# Shaping a nanobody for a Nocardioides antitoxin-like protein

The starting design, a 115-residue nanobody, has no reliably predicted way of sitting on its target, an antitoxin Xre/MbcA/ParS-like toxin-binding domain-containing protein from Nocardioides. All structures and binding outcomes here are computed, and none has been checked by experiment.

Target sequence: MTGGQVHEMAEVVGPFWSEARAVAALGVSAETVASRRDSGTILALPTNDGVLVYPVDQFQKVGGGGDDVEVKPALLPFLRALRGFDPWAVAVLLHTPAPELDGATPLGWLSDGGAPDTLTRLGEVVAREWASSGPPSVGH

Starting nanobody: QVQLVESGGALVQPGGSLRLSCAASGFTPVPLQARWYRQAPGKEREWVAGMRIFNGSVSYEDSVKGRFTISRDDARNTVYLQMNSLKPEDTAVYYCNVLMLRAYWGQGTQVTVSS

Backbone model:
Amino acid sequence: MTGGQVHEMAEVVGPFWSEARAVAALGVSAETVASRRDSGTILALPTNDGVLVYPVDQFQKVGGGGDDVEVKPALLPFLRALRGFDPWAVAVLLHTPAPELDGATPLGWLSDGGAPDTLTRLGEVVAREWASSGPPSVGH
Amino acid sequence: QVQLVESGGALVQPGGSLRLSCAASGFTPVPLQARWYRQAPGKEREWVAGMRIFNGSVSYEDSVKGRFTISRDDARNTVYLQMNSLKPEDTAVYYCNVLMLRAYWGQGTQVTVSS
Repeated sequence: MTGGQVHEMAEVVGPFWSEARAVAALGVSAETVASRRDSGTILALPTNDGVLVYPVDQFQKVGGGGDDVEVKPALLPFLRALRGFDPWAVAVLLHTPAPELDGATPLGWLSDGGAPDTLTRLGEVVAREWASSGPPSVGH
Repeated sequence: QVQLVESGGALVQPGGSLRLSCAASGFTPVPLQARWYRQAPGKEREWVAGMRIFNGSVSYEDSVKGRFTISRDDARNTVYLQMNSLKPEDTAVYYCNVLMLRAYWGQGTQVTVSS
């Protein structure tokens, strides 16, 4: 295994928060963040030493003007559809242009006001493609 | 557009070695996994080896473990399959496969192991 591959993906997917920073920004307990990881409602990425980092681009400010954030609600069905697959693959996918999104990335699609259901359908298509393309996924 | 071109297939004698290459272009932003499959005459296509680009982890089908090695040239966007101790049952068309949104396939390269 070489460190260059992790560095290459990190340049695409970053920036990141530590777990402590994500917990503080979300305004919930670390236990709640762990539960969300297990249910596929937050994206966390293991670094080479097994420490989890959180891509910042999944978050948006909570309405009402406070400092707290939430995972973009429109992203949740997409993340749930891809639960159990390699989280780095999911993170890279969020930055990957897709013909189904008229050439936008998933994050760009949502940012441009694109319909969340279109993104959810893409997630379901990708999940089927990933499940059928090699050895069984780890998340079965 | 993603393009995958395999090369390196040849006729070799049992016990021989061969290195296959898969040149990849058009990935945006980066590929997620690289894999090799093979299809022998009259058989279903089967997975042979895979690499997760994220961490470089590799895996192999049991019949090729210890004989085949998948690797990647970080600078050239090329994936290799080093095949050692080749046996007649390794005779097949070998396909490069790369996973992003979907799986992309090369056109295949013929490997023939025969006396």

Each round makes swaps in the working design, the best nanobody so far. Numbering runs sequentially along each chain, without an antibody scheme.

## The binding loops: CDR1, CDR2 and CDR3

Round 1 makes Pro29Tyr/Leu99Met, in CDR1 and CDR3, where neither residue has dependable contacts yet. Is the pair predicted to help or harm binding?

Prediction: It harms binding, and the starting design stays. The nanobody still cannot be placed with confidence, so no contacts explain the decline.

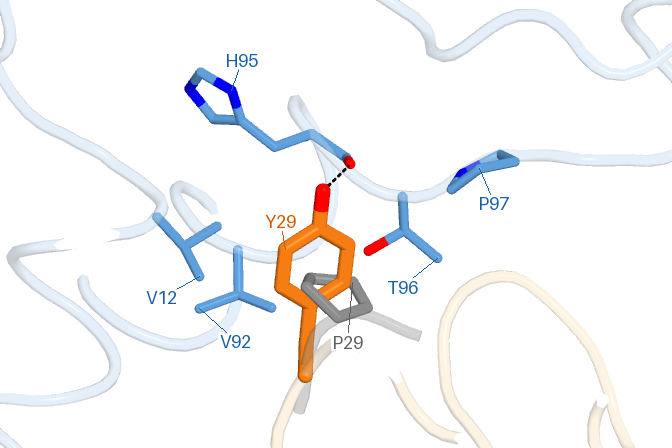
Pro29Tyr is shown with the old side chain gray, the new one orange, and target Val12, Val92, His95, Thr96 and Pro97 blue. The close-ups each come from a single predicted structure, whose polar contacts are dashed; a bond that most other predictions lack is treated as absent in the text.

Round 2 makes Gln33Phe, replacing a polar CDR1 residue with no established partner. Can this variant out-bind the working design in the model?

Prediction: Yes, it can, and the swap is kept. A defined pose appears, with Phe33 against the target's helical residues Ala89 and Trp130. An aromatic ring probably covers this nonpolar patch better than glutamine's amide.

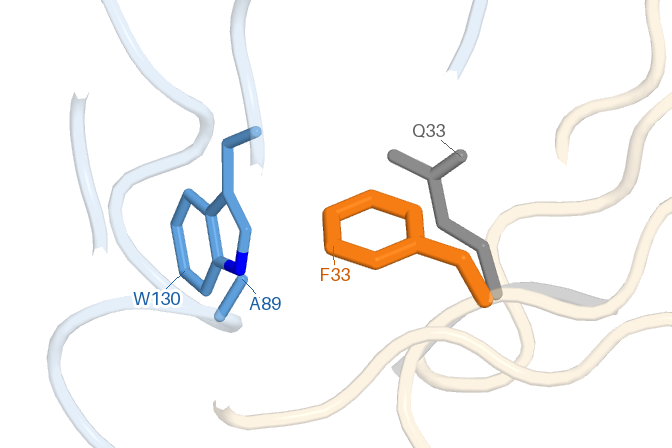
Gln33Phe is shown with target Ala89 and Trp130.

Round 3 makes Phe54Tyr/Ser59Ile in CDR2. Phe54 rests against target Met9, Asp86, Trp88 and Ala89, while Ser59 has no lasting contact. Is the variant expected to hold on more tightly?

Prediction: Seemingly yes, and both swaps carry forward. Tyr54 leaves target Ala89 but hydrogen-bonds to Asp86, and Ile59 meets target Pro136. Binder Arg52 gains a hydrogen bond to the backbone of target Ser137, while binder Phe33 and Arg35 lose their packing against target Trp130 and Ser133, respectively. Either the new hydroxyl or the added nonpolar contact could explain the gain.

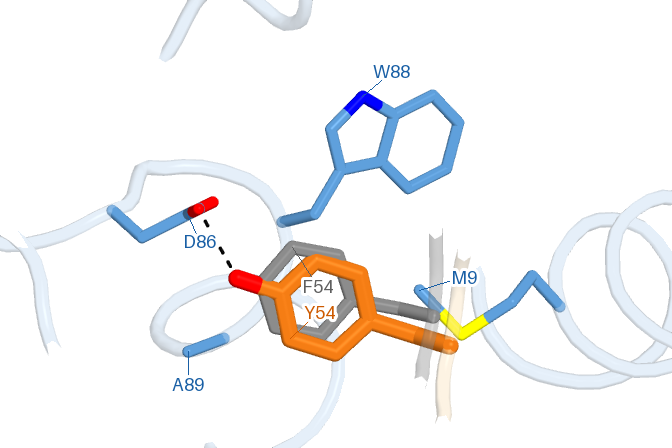
Phe54Tyr is shown with target Met9, Asp86, Trp88 and Ala89.

Round 4 makes Val30Ile/Tyr54Phe. Val30, in CDR1, lies against target Glu8, and Tyr54 touches target Met9 and Trp88 while hydrogen-bonding to Asp86. Could the pair boost predicted affinity?

Prediction: No, it likely reduces binding sharply and is dropped. The pose becomes uncertain. Extra bulk at position 30 or the missing hydroxyl could be responsible, and this round cannot separate them.

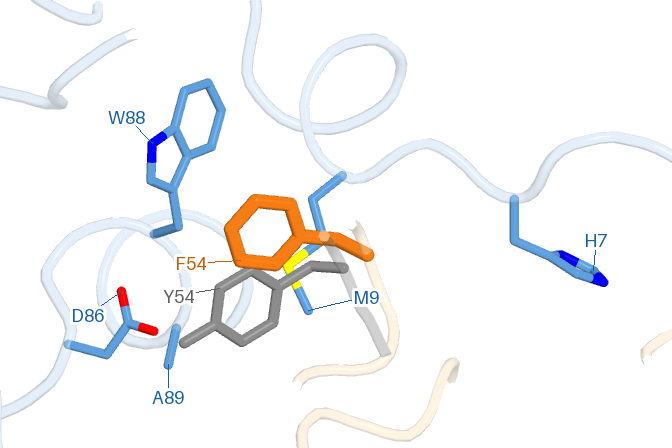
Tyr54Phe is shown with target His7, Met9, Asp86, Trp88 and Ala89.

Round 5 makes Val30Thr/Leu99Phe. Val30 contacts target Glu8, and Leu99 leans on target Trp130 and Ser133. Do these swaps help or harm modelled binding?

Prediction: They harm it greatly, and neither is kept. No dependable pose remains. Threonine adds polarity and phenylalanine adds bulk, and either might disturb the fit.

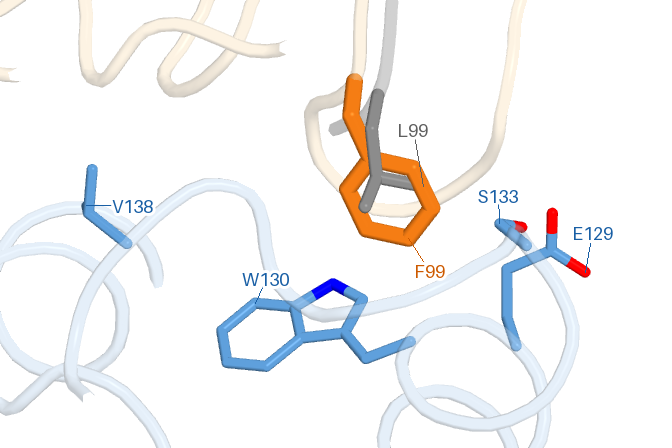
Leu99Phe is shown with target Glu129, Trp130, Ser133 and Val138.

Round 6 makes Leu32Gly/Arg35Ile in CDR1. Leu32 sits on target Ala89 and Val92, while Arg35 only grazes target Ser133. Is this variant predicted to out-bind the working design?

Prediction: No, it falls far short and is set aside. The nanobody loses its defined placement. Glycine removes a nonpolar side chain and loosens the backbone, a plausible cause, but losing the arginine may matter too.

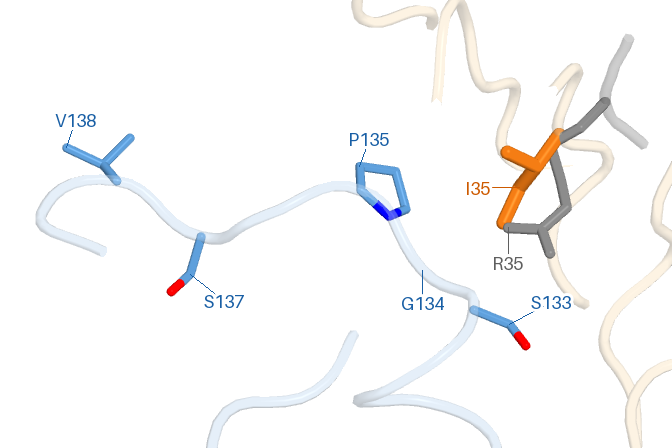
Arg35Ile is shown with target Ser133, Gly134, Pro135, Ser137 and Val138.

## Around target Trp88 and Trp130

Round 7 makes Ala34Ile/Tyr54Phe. Ala34, in CDR1, has no regular partner, while Tyr54 meets target Met9, Asp86 and Trp88. Does the modelled variant hold on more tightly?

Prediction: Seemingly not; its grip stays similar, and the working design stands. Ile34 finds no partner either. Phe54 loses target Asp86, keeps Met9 and Trp88, and forms a backbone-to-backbone hydrogen bond with Val6. Elsewhere, binder Phe33 trades target Val138 for Trp130, binder Leu101 reaches target Leu122, and binder Arg52 loses its hydrogen bond. Gains and losses may cancel.

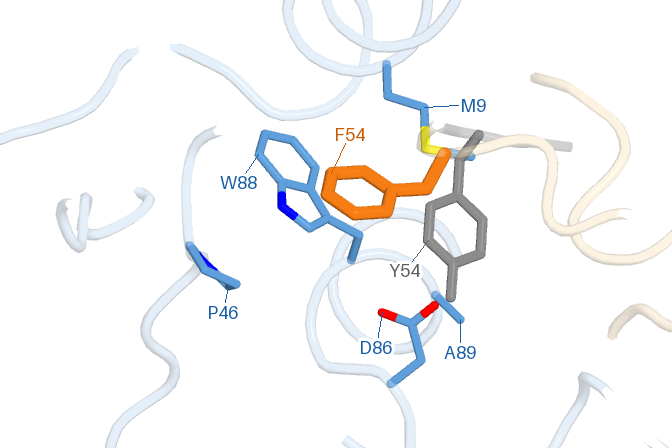
Tyr54Phe is shown with target Met9, Pro46, Asp86, Trp88 and Ala89.

Round 8 makes Leu99Phe alone, changing the leucine that lies against target Trp130 and Ser133. Could the ring boost computed affinity?

Prediction: No, binding likely drops steeply, so Leu99 stays. The pose is again unresolved, perhaps because a broad, rigid ring cannot fit where leucine does. This swap is enough to account for round 5, leaving the effect of Val30Thr unknown.

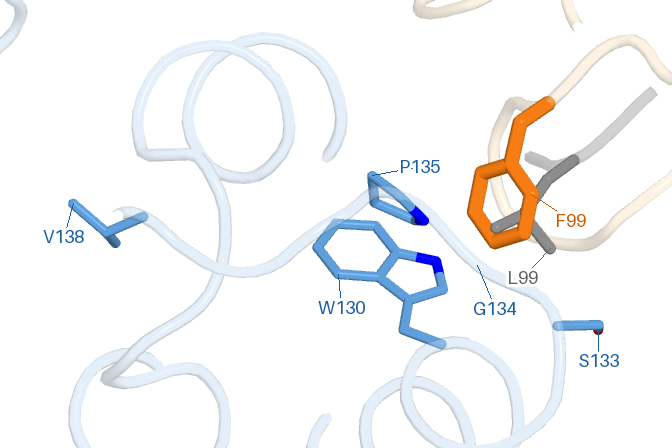
Leu99Phe is shown with target Trp130, Ser133, Gly134, Pro135 and Val138.

Round 9 makes Tyr54Phe alone, removing the hydroxyl from the residue that hydrogen-bonds to target Asp86 beside Met9 and Trp88. Does that help or harm predicted binding?

Prediction: Neither, really, and Tyr54 remains. Phe54 touches all three without the hydrogen bond, while binder Tyr37 gains one to the backbone of target Gly134. The hydroxyl seems dispensable, which points toward Ser59Ile for the gain in round 3 and Val30Ile for the loss in round 4.

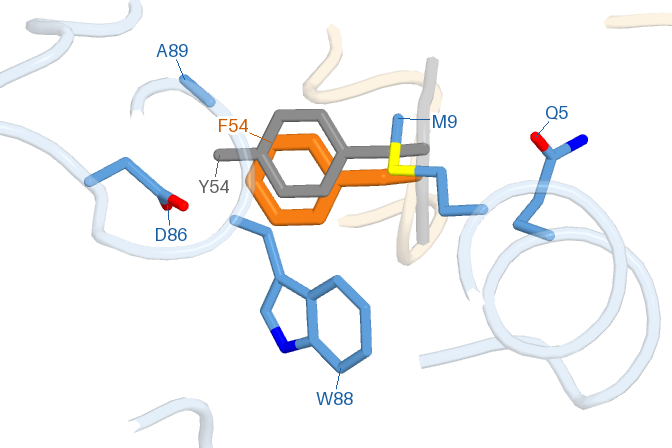
Tyr54Phe is shown with target Gln5, Met9, Asp86, Trp88 and Ala89.

## The helical face around target Val92 and Leu93

Round 10 makes Pro29Ile/Leu101Arg. Pro29 nestles against target Val12, Val92, His95 and Thr96, and Leu101, in CDR3, against target Leu93, Ala98 and Val126. Can the variant out-bind the working design in the model?

Prediction: No, it falls far short and is discarded. No trustworthy pose emerges. A charge among nonpolar neighbours is probably costly, though losing proline's rigidity could also contribute.

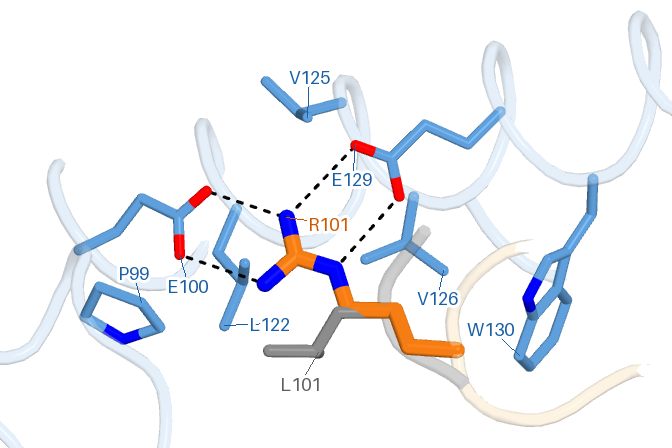
Leu101Arg is shown with target residues including Glu100, Leu122, Val126 and Trp130.

Round 11 makes Ser57Ala/Leu101Phe. Ser57, in CDR2, makes no consistent contact, while Leu101 touches target Leu93, Ala98 and Val126. Is a tighter hold expected?

Prediction: Seemingly yes, and both swaps join the working design. Ala57 still has no partner, but Phe101 keeps leucine's contacts and adds target Thr96, Pro106 and Leu122. Binder Leu32, Phe33 and Tyr54 also pick up target Leu93, Trp130 and Ala89, respectively. The ring plausibly fills a roomy nonpolar pocket, although neither swap is tested alone.

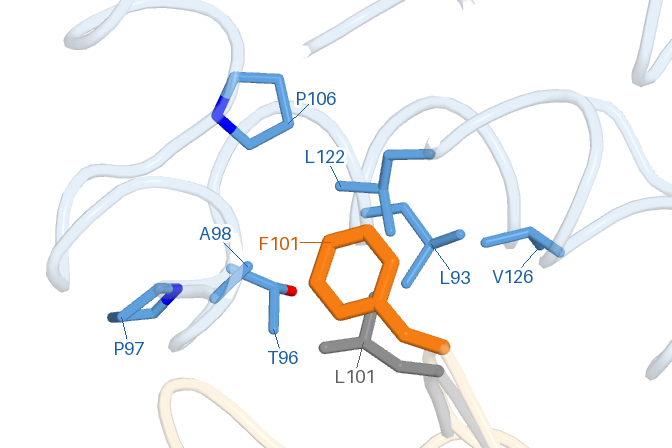
Leu101Phe is shown with target residues including Leu93, Thr96, Ala98, Pro106, Leu122 and Val126.

## The rim and centre of the interface

Round 12 makes Arg52Asn/Ile53Gly in CDR2. Arg52 now forms a salt bridge with target Asp86, and Ile53 has no persistent contact. Could the pair raise predicted affinity?

Prediction: Yes, it likely boosts binding greatly, and both swaps are kept. Asn52 has no stable partner, and Gly53 only brushes target Glu8. Binder Leu32 leaves target Ala89, and binder Arg102 loses its salt bridge to target Glu100. These contacts do not explain the gain. Asparagine and glycine tolerate unusual backbone angles, so the loop may be less strained.

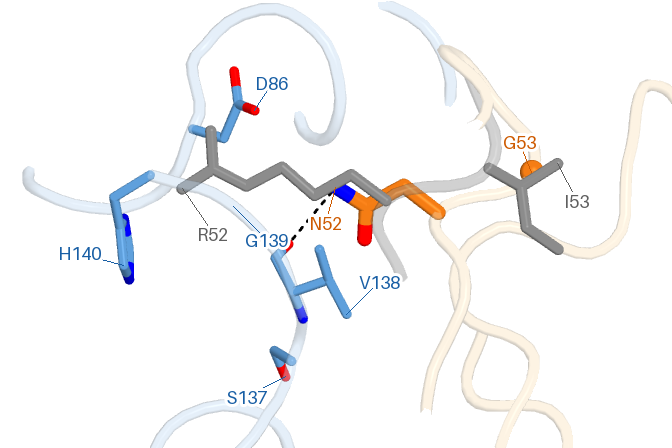
Arg52Asn/Ile53Gly is shown with target Asp86, Ser137, Val138, Gly139 and His140.

Round 13 makes Leu32Val, at a residue now lying against target Val92, Leu93 and Trp130. Is this expected to help or harm binding?

Prediction: It harms binding severely, so Leu32 stays. Val32 makes no lasting contact, and binder Pro29 leaves target Val92 and Thr96. Binder Arg72 loses its salt bridge to target Glu8, although binder Arg102 regains its own. Valine seems too short to reach the helices, which fits the loss seen with glycine in round 6.

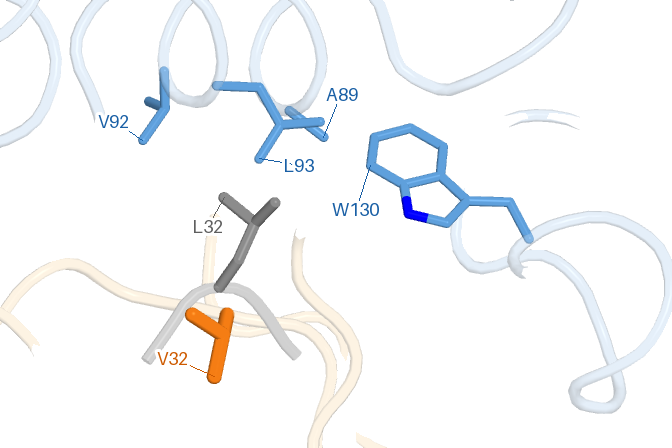
Leu32Val is shown with target Ala89, Val92, Leu93 and Trp130.

Round 14 makes Arg35Asn, where the arginine lightly skims target Ser133, Pro136 and Ser137. Can the modelled variant out-bind the working design?

Prediction: No, it falls far short, and Arg35 stays. The nanobody shifts, with Asn35 just grazing target Ser133, Gly134 and Pro135. Other binder residues gain contacts with target Asp86 and Gly134, but Pro29 comes away from target Val12, Val92 and Thr96. Arginine's length or charge may help set the pose; its faint contacts alone do not explain the loss.

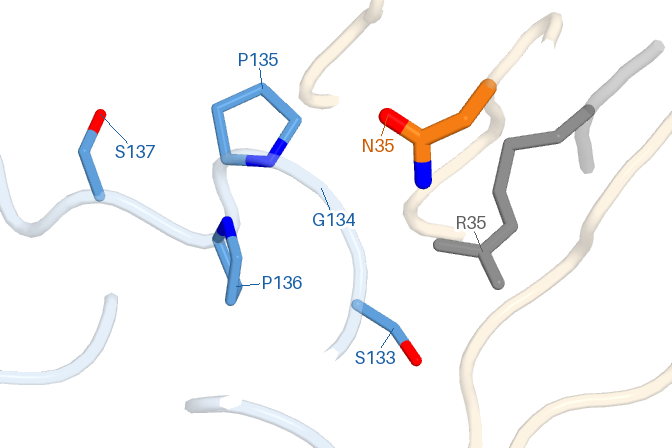
Arg35Asn is shown with the target stretch from Ser133 to Ser137.

Round 15 makes Gly56Lys/Met100Val. Gly56, in CDR2, just reaches target Glu8, and the backbone of Met100, in CDR3, hydrogen-bonds to target Trp130. Is this variant predicted to hold on more tightly?

Prediction: Seemingly not; its grip loosens greatly, and the pair is dropped. Both contacts survive, and binder Arg102 and Ala103 engage target Glu129. However, binder Pro29 loses target Val12 and Val92, and binder Arg72 loses its salt bridge. Replacing a flexible glycine or introducing a branched valine may reshape a loop, but neither effect is isolated.

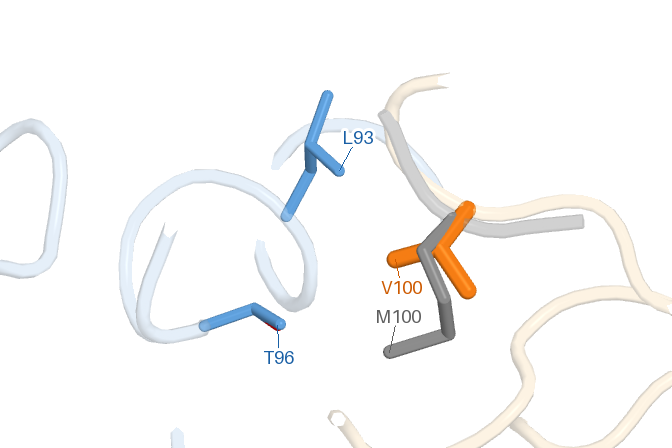
Met100Val is shown with target Leu93 and Thr96.

Round 16 makes Leu32Phe/Tyr54His. Leu32 touches target Val92, Leu93 and Trp130, while Tyr54 touches target Met9, Trp88 and Ala89 and hydrogen-bonds to Asp86. Could these swaps boost computed affinity?

Prediction: No, they likely reduce binding sharply, and neither is kept. The pose moves, leaving Phe32 in glancing contact with target Gln5. His54 meets target Pro46 and hydrogen-bonds to Trp88. Despite new contacts elsewhere, binder Pro29 again loses its three partners. Phenylalanine may be too bulky at position 32, though the more polar histidine could share responsibility.

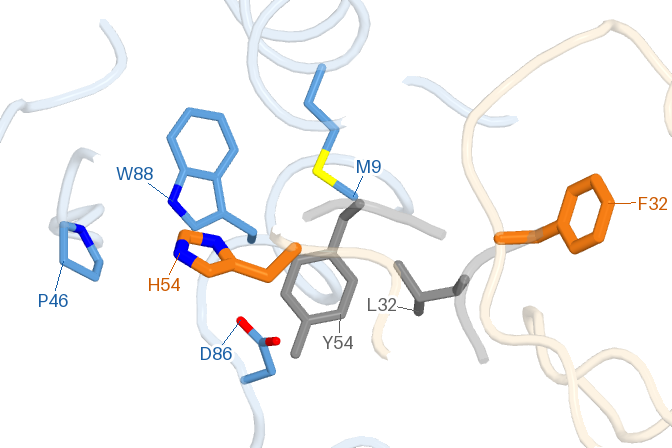
Leu32Phe/Tyr54His is shown with target Met9, Pro46, Asp86 and Trp88, the old binder overlaid on the new pose.

## The whole interface

The best design comes from round 12 and carries Gln33Phe/Arg52Asn/Ile53Gly/Phe54Tyr/Ser57Ala/Ser59Ile/Leu101Phe. Its interface is confidently modelled, and its predicted binding is far better than the starting design's.

Final nanobody: QVQLVESGGALVQPGGSLRLSCAASGFTPVPLFARWYRQAPGKEREWVAGMNGYNGAVIYEDSVKGRFTISRDDARNTVYLQMNSLKPEDTAVYYCNVLMFRAYWGQGTQVTVSS

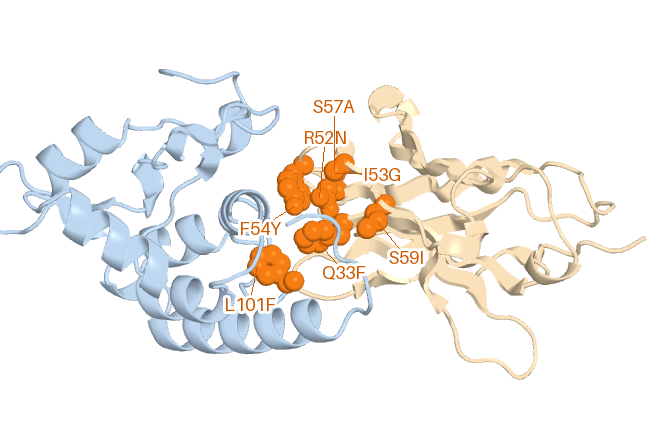
The final complex shows the target in pale blue and the binder in pale orange, with side chains that differ from the start as orange spheres.

The predictions favor closely sized nonpolar side chains against the target's helices: rings at binder positions 33 and 101, and leucines at 32 and 99 beside target Trp130, which also hydrogen-bonds to the backbone of binder Met100. Binder Pro29 covers target Val12, Val92 and Thr96, and losing those contacts repeatedly accompanies large predicted declines.

Around that core, they favor tyrosine or phenylalanine at 54, asparagine and glycine together at 52 and 53, and arginine at 35. Binder Trp47 and Ile59 rest on target Pro136 and Val138, respectively, and binder Arg72 pairs with target Glu8.

They argue against shortening Leu32, putting phenylalanine at 99 or asparagine at 35 and, less directly, enlarging Val30 or charging position 101. Extra polar contacts at the rim do not appear to make up for a disturbed nonpolar core.